Scientist: The target is a DUF4262 domain-containing protein from Micromonosporaceae: MRGRNWQPTERTGGPIDEVFDNLRQNIPHLLIERLDVTHPSDDDNVYFLGVSPRPDLVQIDTAPHGQPPFIIEADQRIVTDDPLHAATTTRAWLDQLTA
The starting antibody Fv, numbered sequentially along each chain: VH: DVQLQESGPSLVKPSQTLSLTCSVTGDKIRSYSWSWIRKFPGNRLEYMGYVSVKGDPYYNPSLKSRISITRDTSKNQYYLDLNSVTTEDTATYYCANPSDGYWGQGTLVTVSA VL: DIVLTQSPATLSVTPGNSVSLSCRASQSIDNKLHWYQQKSHESPRLLIKAASTRMSGIPSRFSGSGSGTDFTLSINSVETEDFGMYFCQQLYSENLTFGGGTKLEIK

The two are predicted to dock like this:
């Protein structure tokens, strides 16, 4: 299994929490999963976002503790330090991938 | 189901670069980390390295100067390049995710003049 | 590097008898150990992950135990299909390593 459900009450303590709050407010039935690491060189600062039954439409990578830079990837890839930019890009791509 | 298939040359000359491709079906490769493992004559297995979910490689220190593992998520493939091969690199090469037990069928590569 | 020492190198057994295969790590690896079976001309097959978790589709006669440095794969009532090579692999360190293998053969 790649990841586990990242609950609305779970917090990294960093700016990615604002990104997830924004997305949850604006996307009904959003799924967020956090990577379950199975290789010791991987870190678990990786999140998969989607809408059921597709939980892995957009991937977001962060630094430890939910800090930037944010790497947002689907068919395209961007890097941003700005939580708002990360949220608006992720929403736009989820809208495209679910249209 | 996730399926892996190695492809590439079966014969490579010494000093050349061995290049292999692993084609993955059944899921997207960006969702997993992916390894190359080889089996020498005599049943010895060697972990060569992997590429992570983030696309970062890790290499076995014994190979670090001559190995490259990369991926192309748009083609759902990942790759092995092993430079400056010698006859001691003759082995069956597997692409794999050993943590979850996914293995390709293996491809025998012979390094011979 | 974490060295995995498997013993015995070869284990001869009559079908119906039970065997235990040993894997010893050069340092503690918690439960981060997998057991593989490899028959001739086949890819390795994951039997047991995380020292003791049997994979789906693996017969219940296979079991794994141990933690830290000493690990055991047990096969109760060996069947003729069980003969082949068995490898342990650690996933504790970045440089994943395999044991040298135990060959299980008919007595």
């Amino acid at each position: 299994m790649r990841g586990r459900n990242w609950q609305p009450t779970e917090r990294t303590g960093g700016p990615i929490d604002e990104v997830f709050d924004n997305l949850r407010q604006n996307i009904p039935h959003l799924l967020i999963e956090r990577l379950d690491v199975t290789h010791p060189s991987d870190d678990d600062n990786v999140y998969f976002l989607g809408v059921s039954p597709r939980p892995d439409l957009v991937q977001i990578d962060t630094a430890p503790h939910g800090q930037p830079p944010f790497i947002i990837e689907a068919d395209q890839r961007i890097v941003t330090d700005d939580p708002l930019h990360a949220a608006t890009t992720t929403r736009a791509w989820l809208d495209q991938l679910t249209a | 189901d996730v399926q892996l298939q190695e492809s590439g040359p079966s014969l490579v000359k010494p000093s050349q670069t061995l290049s292999l491709t692993c084609s993955v079906t059944g899921d997207k490769i960006r969702s997993y980390s992916w390894s190359w493992i080889r089996k020498f004559p005599g049943n010895r297995l060697e972990y060569m390295g992997y590429v992570s979910v983030k696309g970062d490689p890790y290499y076995n220190p014994s190979l670090k100067s001559r190995i490259s593992i990369t991926r192309d998520t748009s083609k759902n493939q990942y790759y092995l390049d092993l430079n400056s091969v010698t006859t001691e690199d003759t082995a069956t090469y597997y692409c794999a995710n050993p943590s979850d037990g996914y293995w390709g069928q293996g491809t025998l590569v012979t390094v011979s003049a | 590097d974490i060295v995995l020492t498997q013993s015995p190198a070869t284990l001869s057994v009559t079908p119906g008898n039970s065997v235990s295969l040993s894997c010893r790590a050069s340092q503690s690896i918690d439960n981060k150990l997998h057991w593989y079976q490899q028959k001739s001309h086949e890819s390795p097959r994951l039997l047991i992950k995380a020292a003791s978790t049997r994979m789906s589709g693996i017969p219940s006669r296979f079991s794994g135990s141990g933690s830290g440095t000493d690990f055991t794969l047990s096969i109760n009532s060996v069947e003729t299909e069980d003969f082949g090579m068995y490898f342990c692999q650690q996933l504790y360190s970045e440089n994943l390593t395999f044991g040298g293998g135990t060959k299980l053969e008919i007595k």

Colleague: All structures and binding effects here come from computation, not measurement.

Scientist: Is light E94W an upgrade or a downgrade?

Colleague: A predicted sideways move. This CDR-L3 swap trades an acid for a large aromatic, but neither version settles convincingly on the target. The parent sequence stays.

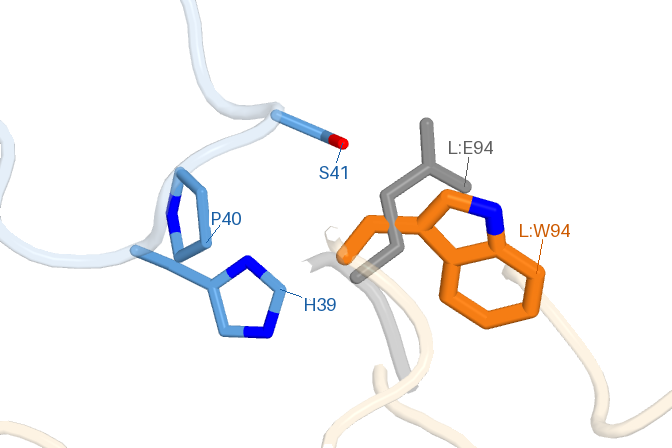
Light E94W near target H39, P40 and S41, with the old side chain gray, the new one orange and target residues blue. In every panel, a dashed line is a polar contact in that particular model; the text goes by what most predictions agree on, which may be fewer bonds.

Scientist: Should I prioritize heavy S52D with light S93G?

Colleague: No, predicted binding falls. CDR-H2 gains a charge and CDR-L3 loses a side chain, but without a reliable pose, contacts cannot explain the drop.

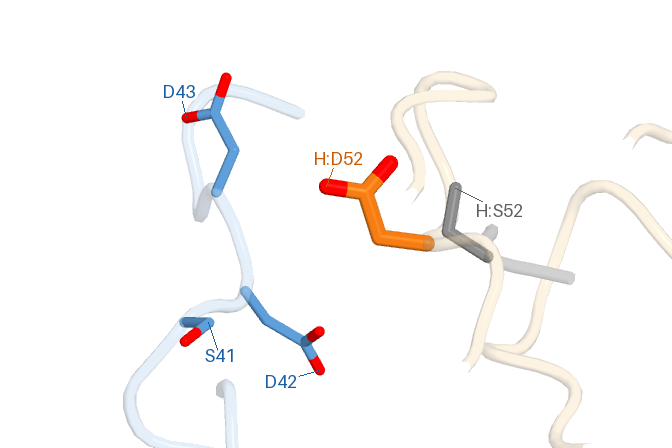
Heavy S52D with target S41, D42 and D43.

Scientist: What is your verdict on heavy S31Y plus S33D?

Colleague: Unfavourable; modelled binding goes down. These add bulk and charge to CDR-H1. Placement remains uncertain, and I cannot blame either alone.

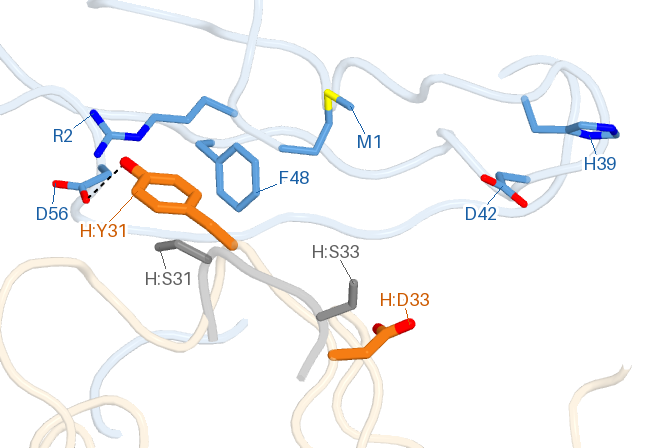
Heavy S31Y and S33D with target residues including R2, D42 and D56.

Scientist: Which way does binding move with heavy R30H and light S93L?

Colleague: Downward, in the prediction. CDR-H1 gives up a firm positive charge and CDR-L3 becomes greasier, again with no dependable pose to interpret.

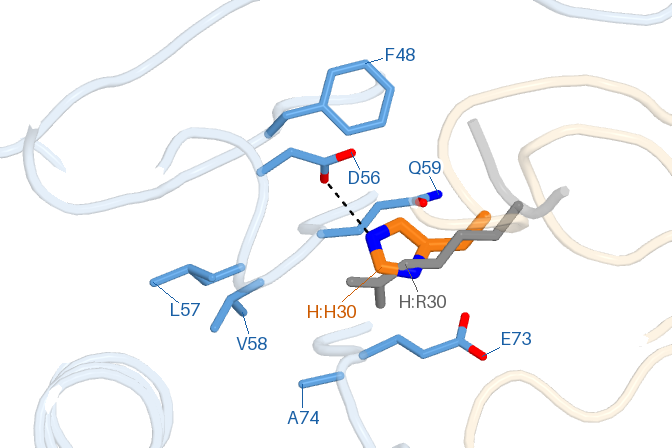
Heavy R30H with target residues including D56, Q59 and E73.

Scientist: Is heavy S99D an upgrade or a downgrade?

Colleague: A predicted upgrade. A credible pose emerges, with this CDR-H3 aspartate touching and hydrogen-bonding to target T38. Its carboxylate, a good acceptor, may anchor the loop. It joins the parent sequence.

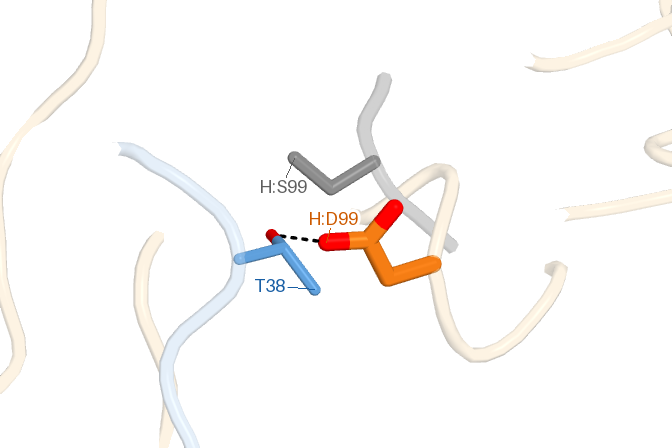
Heavy S99D with target T38.

Scientist: Should I prioritize light L96V?

Colleague: No particular reason; expected binding is about unchanged. Both leucine and the shorter valine rest against target H39 from CDR-L3, so either seems adequate. Leucine stays.

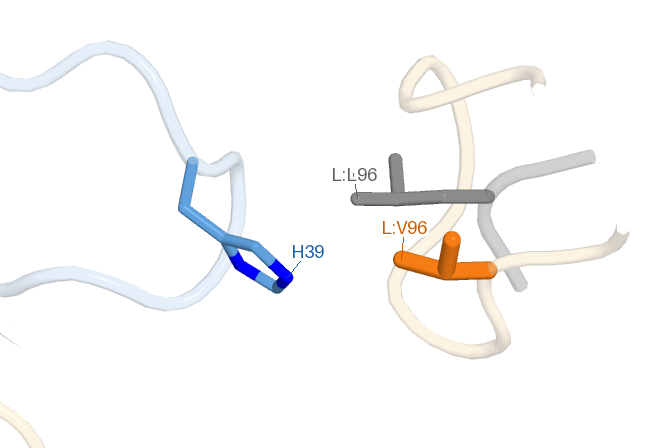
Light L96V with target H39.

Scientist: How do you judge heavy Y50V with light L91N?

Colleague: Very favourable; predicted binding rises sharply. In CDR-H2, the tyrosine hydrogen-bonds to target H39 and D42, whereas valine simply packs against H39. Light L91 only grazes target T38 and P40, while asparagine hydrogen-bonds to the T38 backbone and presses on P40.

Elsewhere, heavy D27, S31 and S33 gain polar links to target R2, D56 and D42 respectively, although heavy D99 loses its bond to T38 and heavy K54 its packing on D43. Less bulk and a new amide may let the loops reseat. Both swaps carry forward and share the credit.

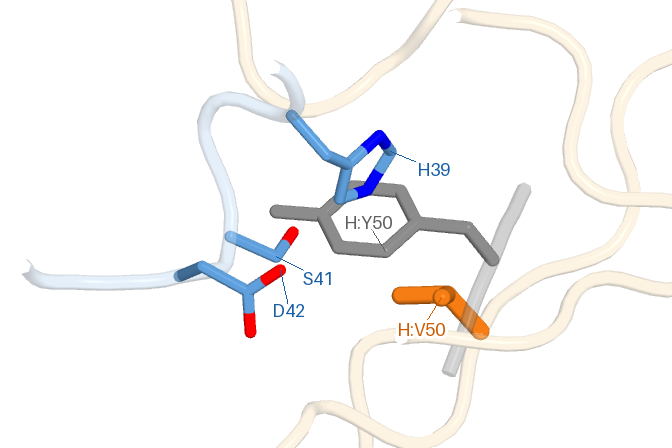
Heavy Y50V with target H39, S41 and D42.

Scientist: Where does binding go with heavy S52A and light L96K?

Colleague: Steeply downward, as modelled. Heavy position 52 has little contact either way. Lysine at light 96 keeps target H39 but loses P40. Heavy Y47 stops packing on H39, heavy D99 loses the hydrogen bond it now makes there, and light E94 loses its bond to target S41. A charge may disturb this snug patch, though the alanine could contribute.

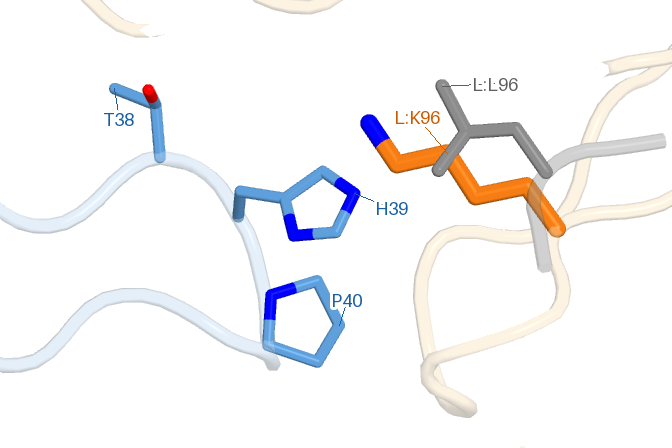
Light L96K with target T38, H39 and P40.

Scientist: Are heavy V53P and D99N together an upgrade or a downgrade?

Colleague: A large predicted downgrade, leaving no trustworthy pose. In the parent sequence, V53 in CDR-H2 nestles against target L35, D42 and V46, with a backbone hydrogen bond to D42. Proline restricts the backbone and lacks its NH, while asparagine removes the charge beside target H39. Either could matter.

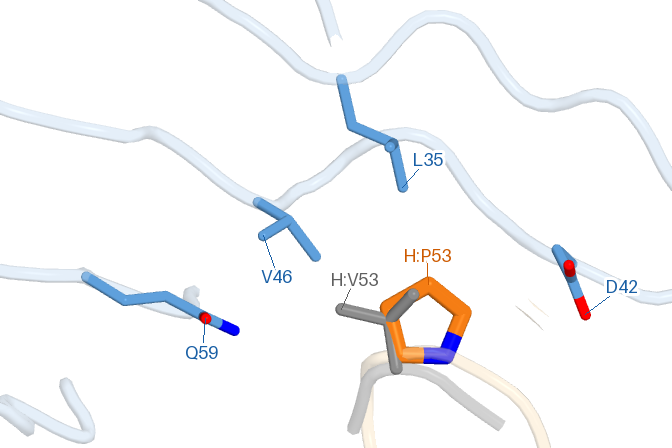
Heavy V53P with target L35, D42, V46 and Q59.

Scientist: Should I prioritize heavy D99Q?

Colleague: No, computed binding falls a long way. Glutamine still touches target T38 and H39, but the hydrogen bond to H39 disappears, as does packing on it by heavy Y47 and light L96. I infer that the site prefers a short, charged acceptor.

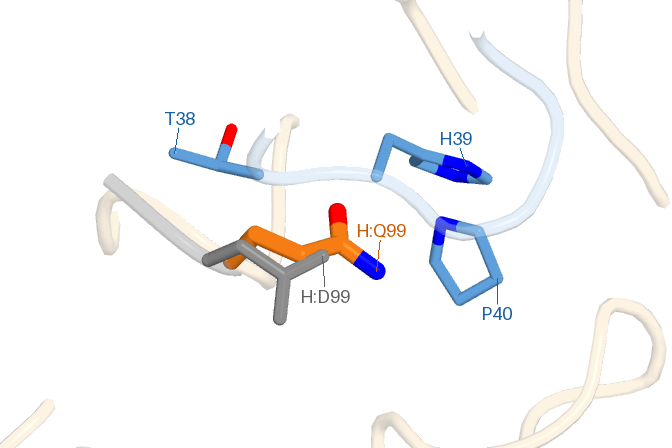
Heavy D99Q with target T38, H39 and P40.

Scientist: What verdict would you give heavy S31G?

Colleague: Favourable; predicted binding goes up. Serine touches target R2 and F48 and hydrogen-bonds to D56. Glycine gives those up for a backbone hydrogen bond to target Q59. Heavy framework R71 gains a salt bridge to target E73, while heavy D27 loses its bridge to R2 and heavy R30 its bond to the L57 backbone. Perhaps removing the side chain lets CDR-H1 sit more comfortably. The parent sequence takes the glycine.

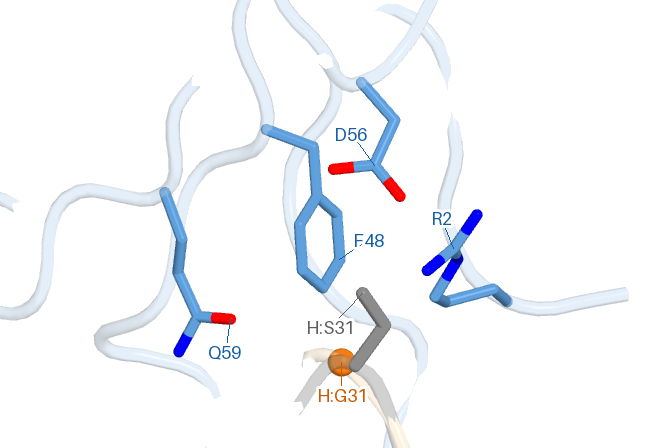
Heavy S31G with target R2, F48, D56 and Q59.

Scientist: Which direction does binding move with heavy G31R?

Colleague: Far downward, by prediction. Arginine forms salt bridges with target E33 and D56 and lies against F48, but the backbone bond to Q59 and heavy R71's bridge to E73 vanish. Its bulk probably shifts the loop, costing more than the new contacts repay.

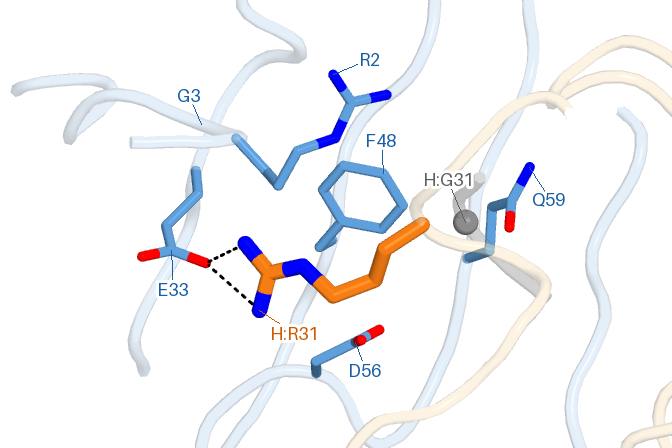
Heavy G31R with target residues including E33, F48, D56 and Q59.

Scientist: Is light S93Q an upgrade or a downgrade?

Colleague: Neither, in the model. Both side chains merely brush target P40, so the longer amide seems to add little. Serine stays.

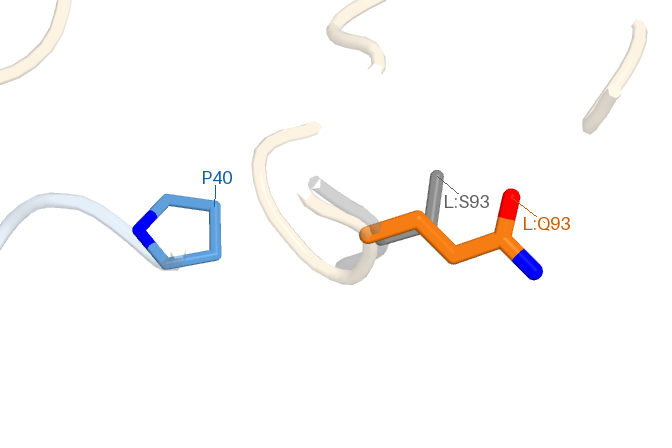
Light S93Q with target P40.

Scientist: Should I prioritize heavy S33Q with S52E?

Colleague: No, expected binding drops heavily. Glutamine loses the hydrogen bond heavy S33 makes to target D42, and glutamate brings a negative charge close to that same acid. Heavy D99's bond to target H39 also goes, along with light-chain packing on P40. Repulsion and crowding are plausible, though the swaps cannot be separated.

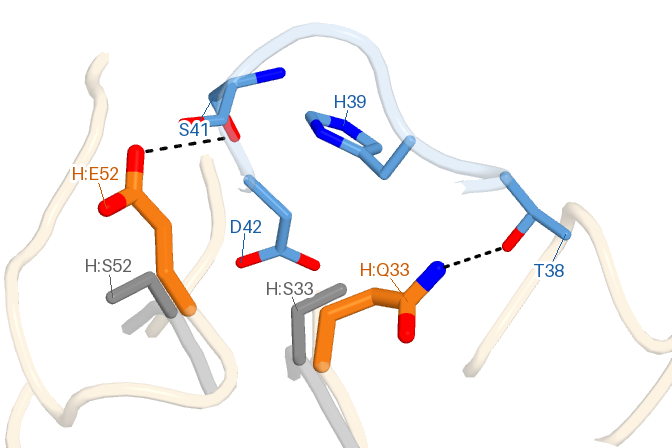
Heavy S33Q and S52E with target T38, H39, S41 and D42.

Scientist: What is the verdict on heavy R30E plus D100N?

Colleague: Very unfavourable; modelled binding plunges and the pose becomes unreliable. Heavy R30 forms a salt bridge with target D56 and leans on Q59 and E73, so glutamate would face acids. In CDR-H3, asparagine may weaken D100's hydrogen bond to target T38. Their shares are unknown.

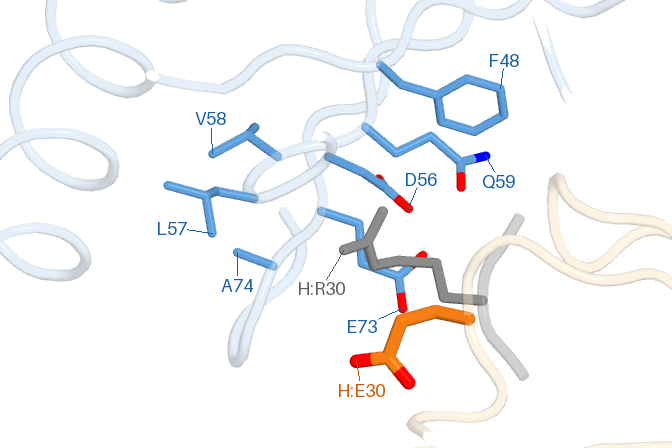
Heavy R30E, overlaid on the parent sequence's pose, with target residues including D56, Q59 and E73.

Scientist: Which way does binding go with heavy G31R and light E94W?

Colleague: Sharply downward in the prediction. Arginine again trades the bond to target Q59 for bridges to E33 and D56. Tryptophan keeps the packing on target P40 and S41 but loses glutamate's hydrogen bond to S41. Heavy S33 also loses its bond to target D42. Since G31R alone fares very poorly, the tryptophan's effect is unclear.

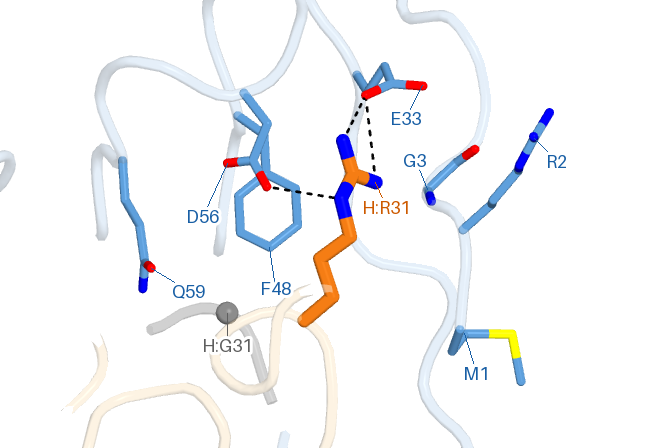
Heavy G31R with target residues including R2, E33, D56 and Q59.

Scientist: Which design comes out best overall?

Colleague: The one with heavy S31G, Y50V and S99D and light L91N. It has a confidently modelled interface and is predicted to bind far better than the start: VH: DVQLQESGPSLVKPSQTLSLTCSVTGDKIRGYSWSWIRKFPGNRLEYMGVVSVKGDPYYNPSLKSRISITRDTSKNQYYLDLNSVTTEDTATYYCANPDDGYWGQGTLVTVSA VL: DIVLTQSPATLSVTPGNSVSLSCRASQSIDNKLHWYQQKSHESPRLLIKAASTRMSGIPSRFSGSGSGTDFTLSINSVETEDFGMYFCQQNYSENLTFGGGTKLEIK

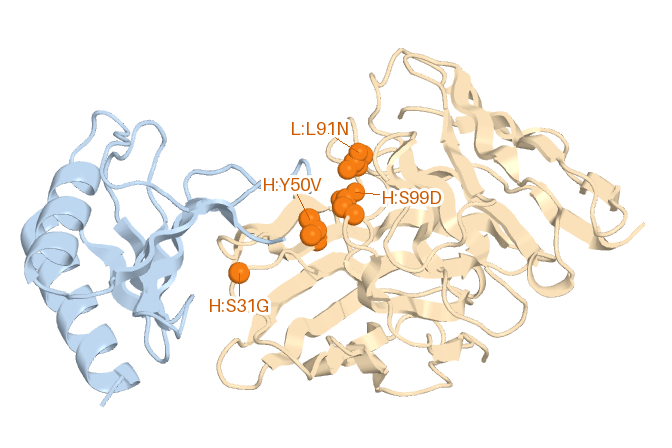
The final complex, with the target pale blue, the binder pale orange and side chains that differ from the start as orange spheres.

Scientist: So what does this target want?

Colleague: The predictions favour a close fit around the target loop from T38 to D43. Short acids at heavy 99 and 100 hydrogen-bond to H39 and T38, while heavy Y47, heavy V50 and light L96 surround H39. Light N91 supplies an amide for the T38 backbone, light E94 an acceptor for S41, and heavy S33 a small hydroxyl for D42.

Beyond that loop, hydrophobic heavy V53 meets target L35 and V46. Basic heavy R30, K54 and R71 pair with target D56, D43 and E73 respectively, and glycine is preferred at heavy 31, where the backbone reaches Q59.

The predictions argue against arginine at heavy 31 and glutamine at heavy 99. More tentatively, because they appear only in pairs, avoid acids at heavy 30 or 52, a longer side chain at heavy 33, proline at heavy 53 and lysine at light 96.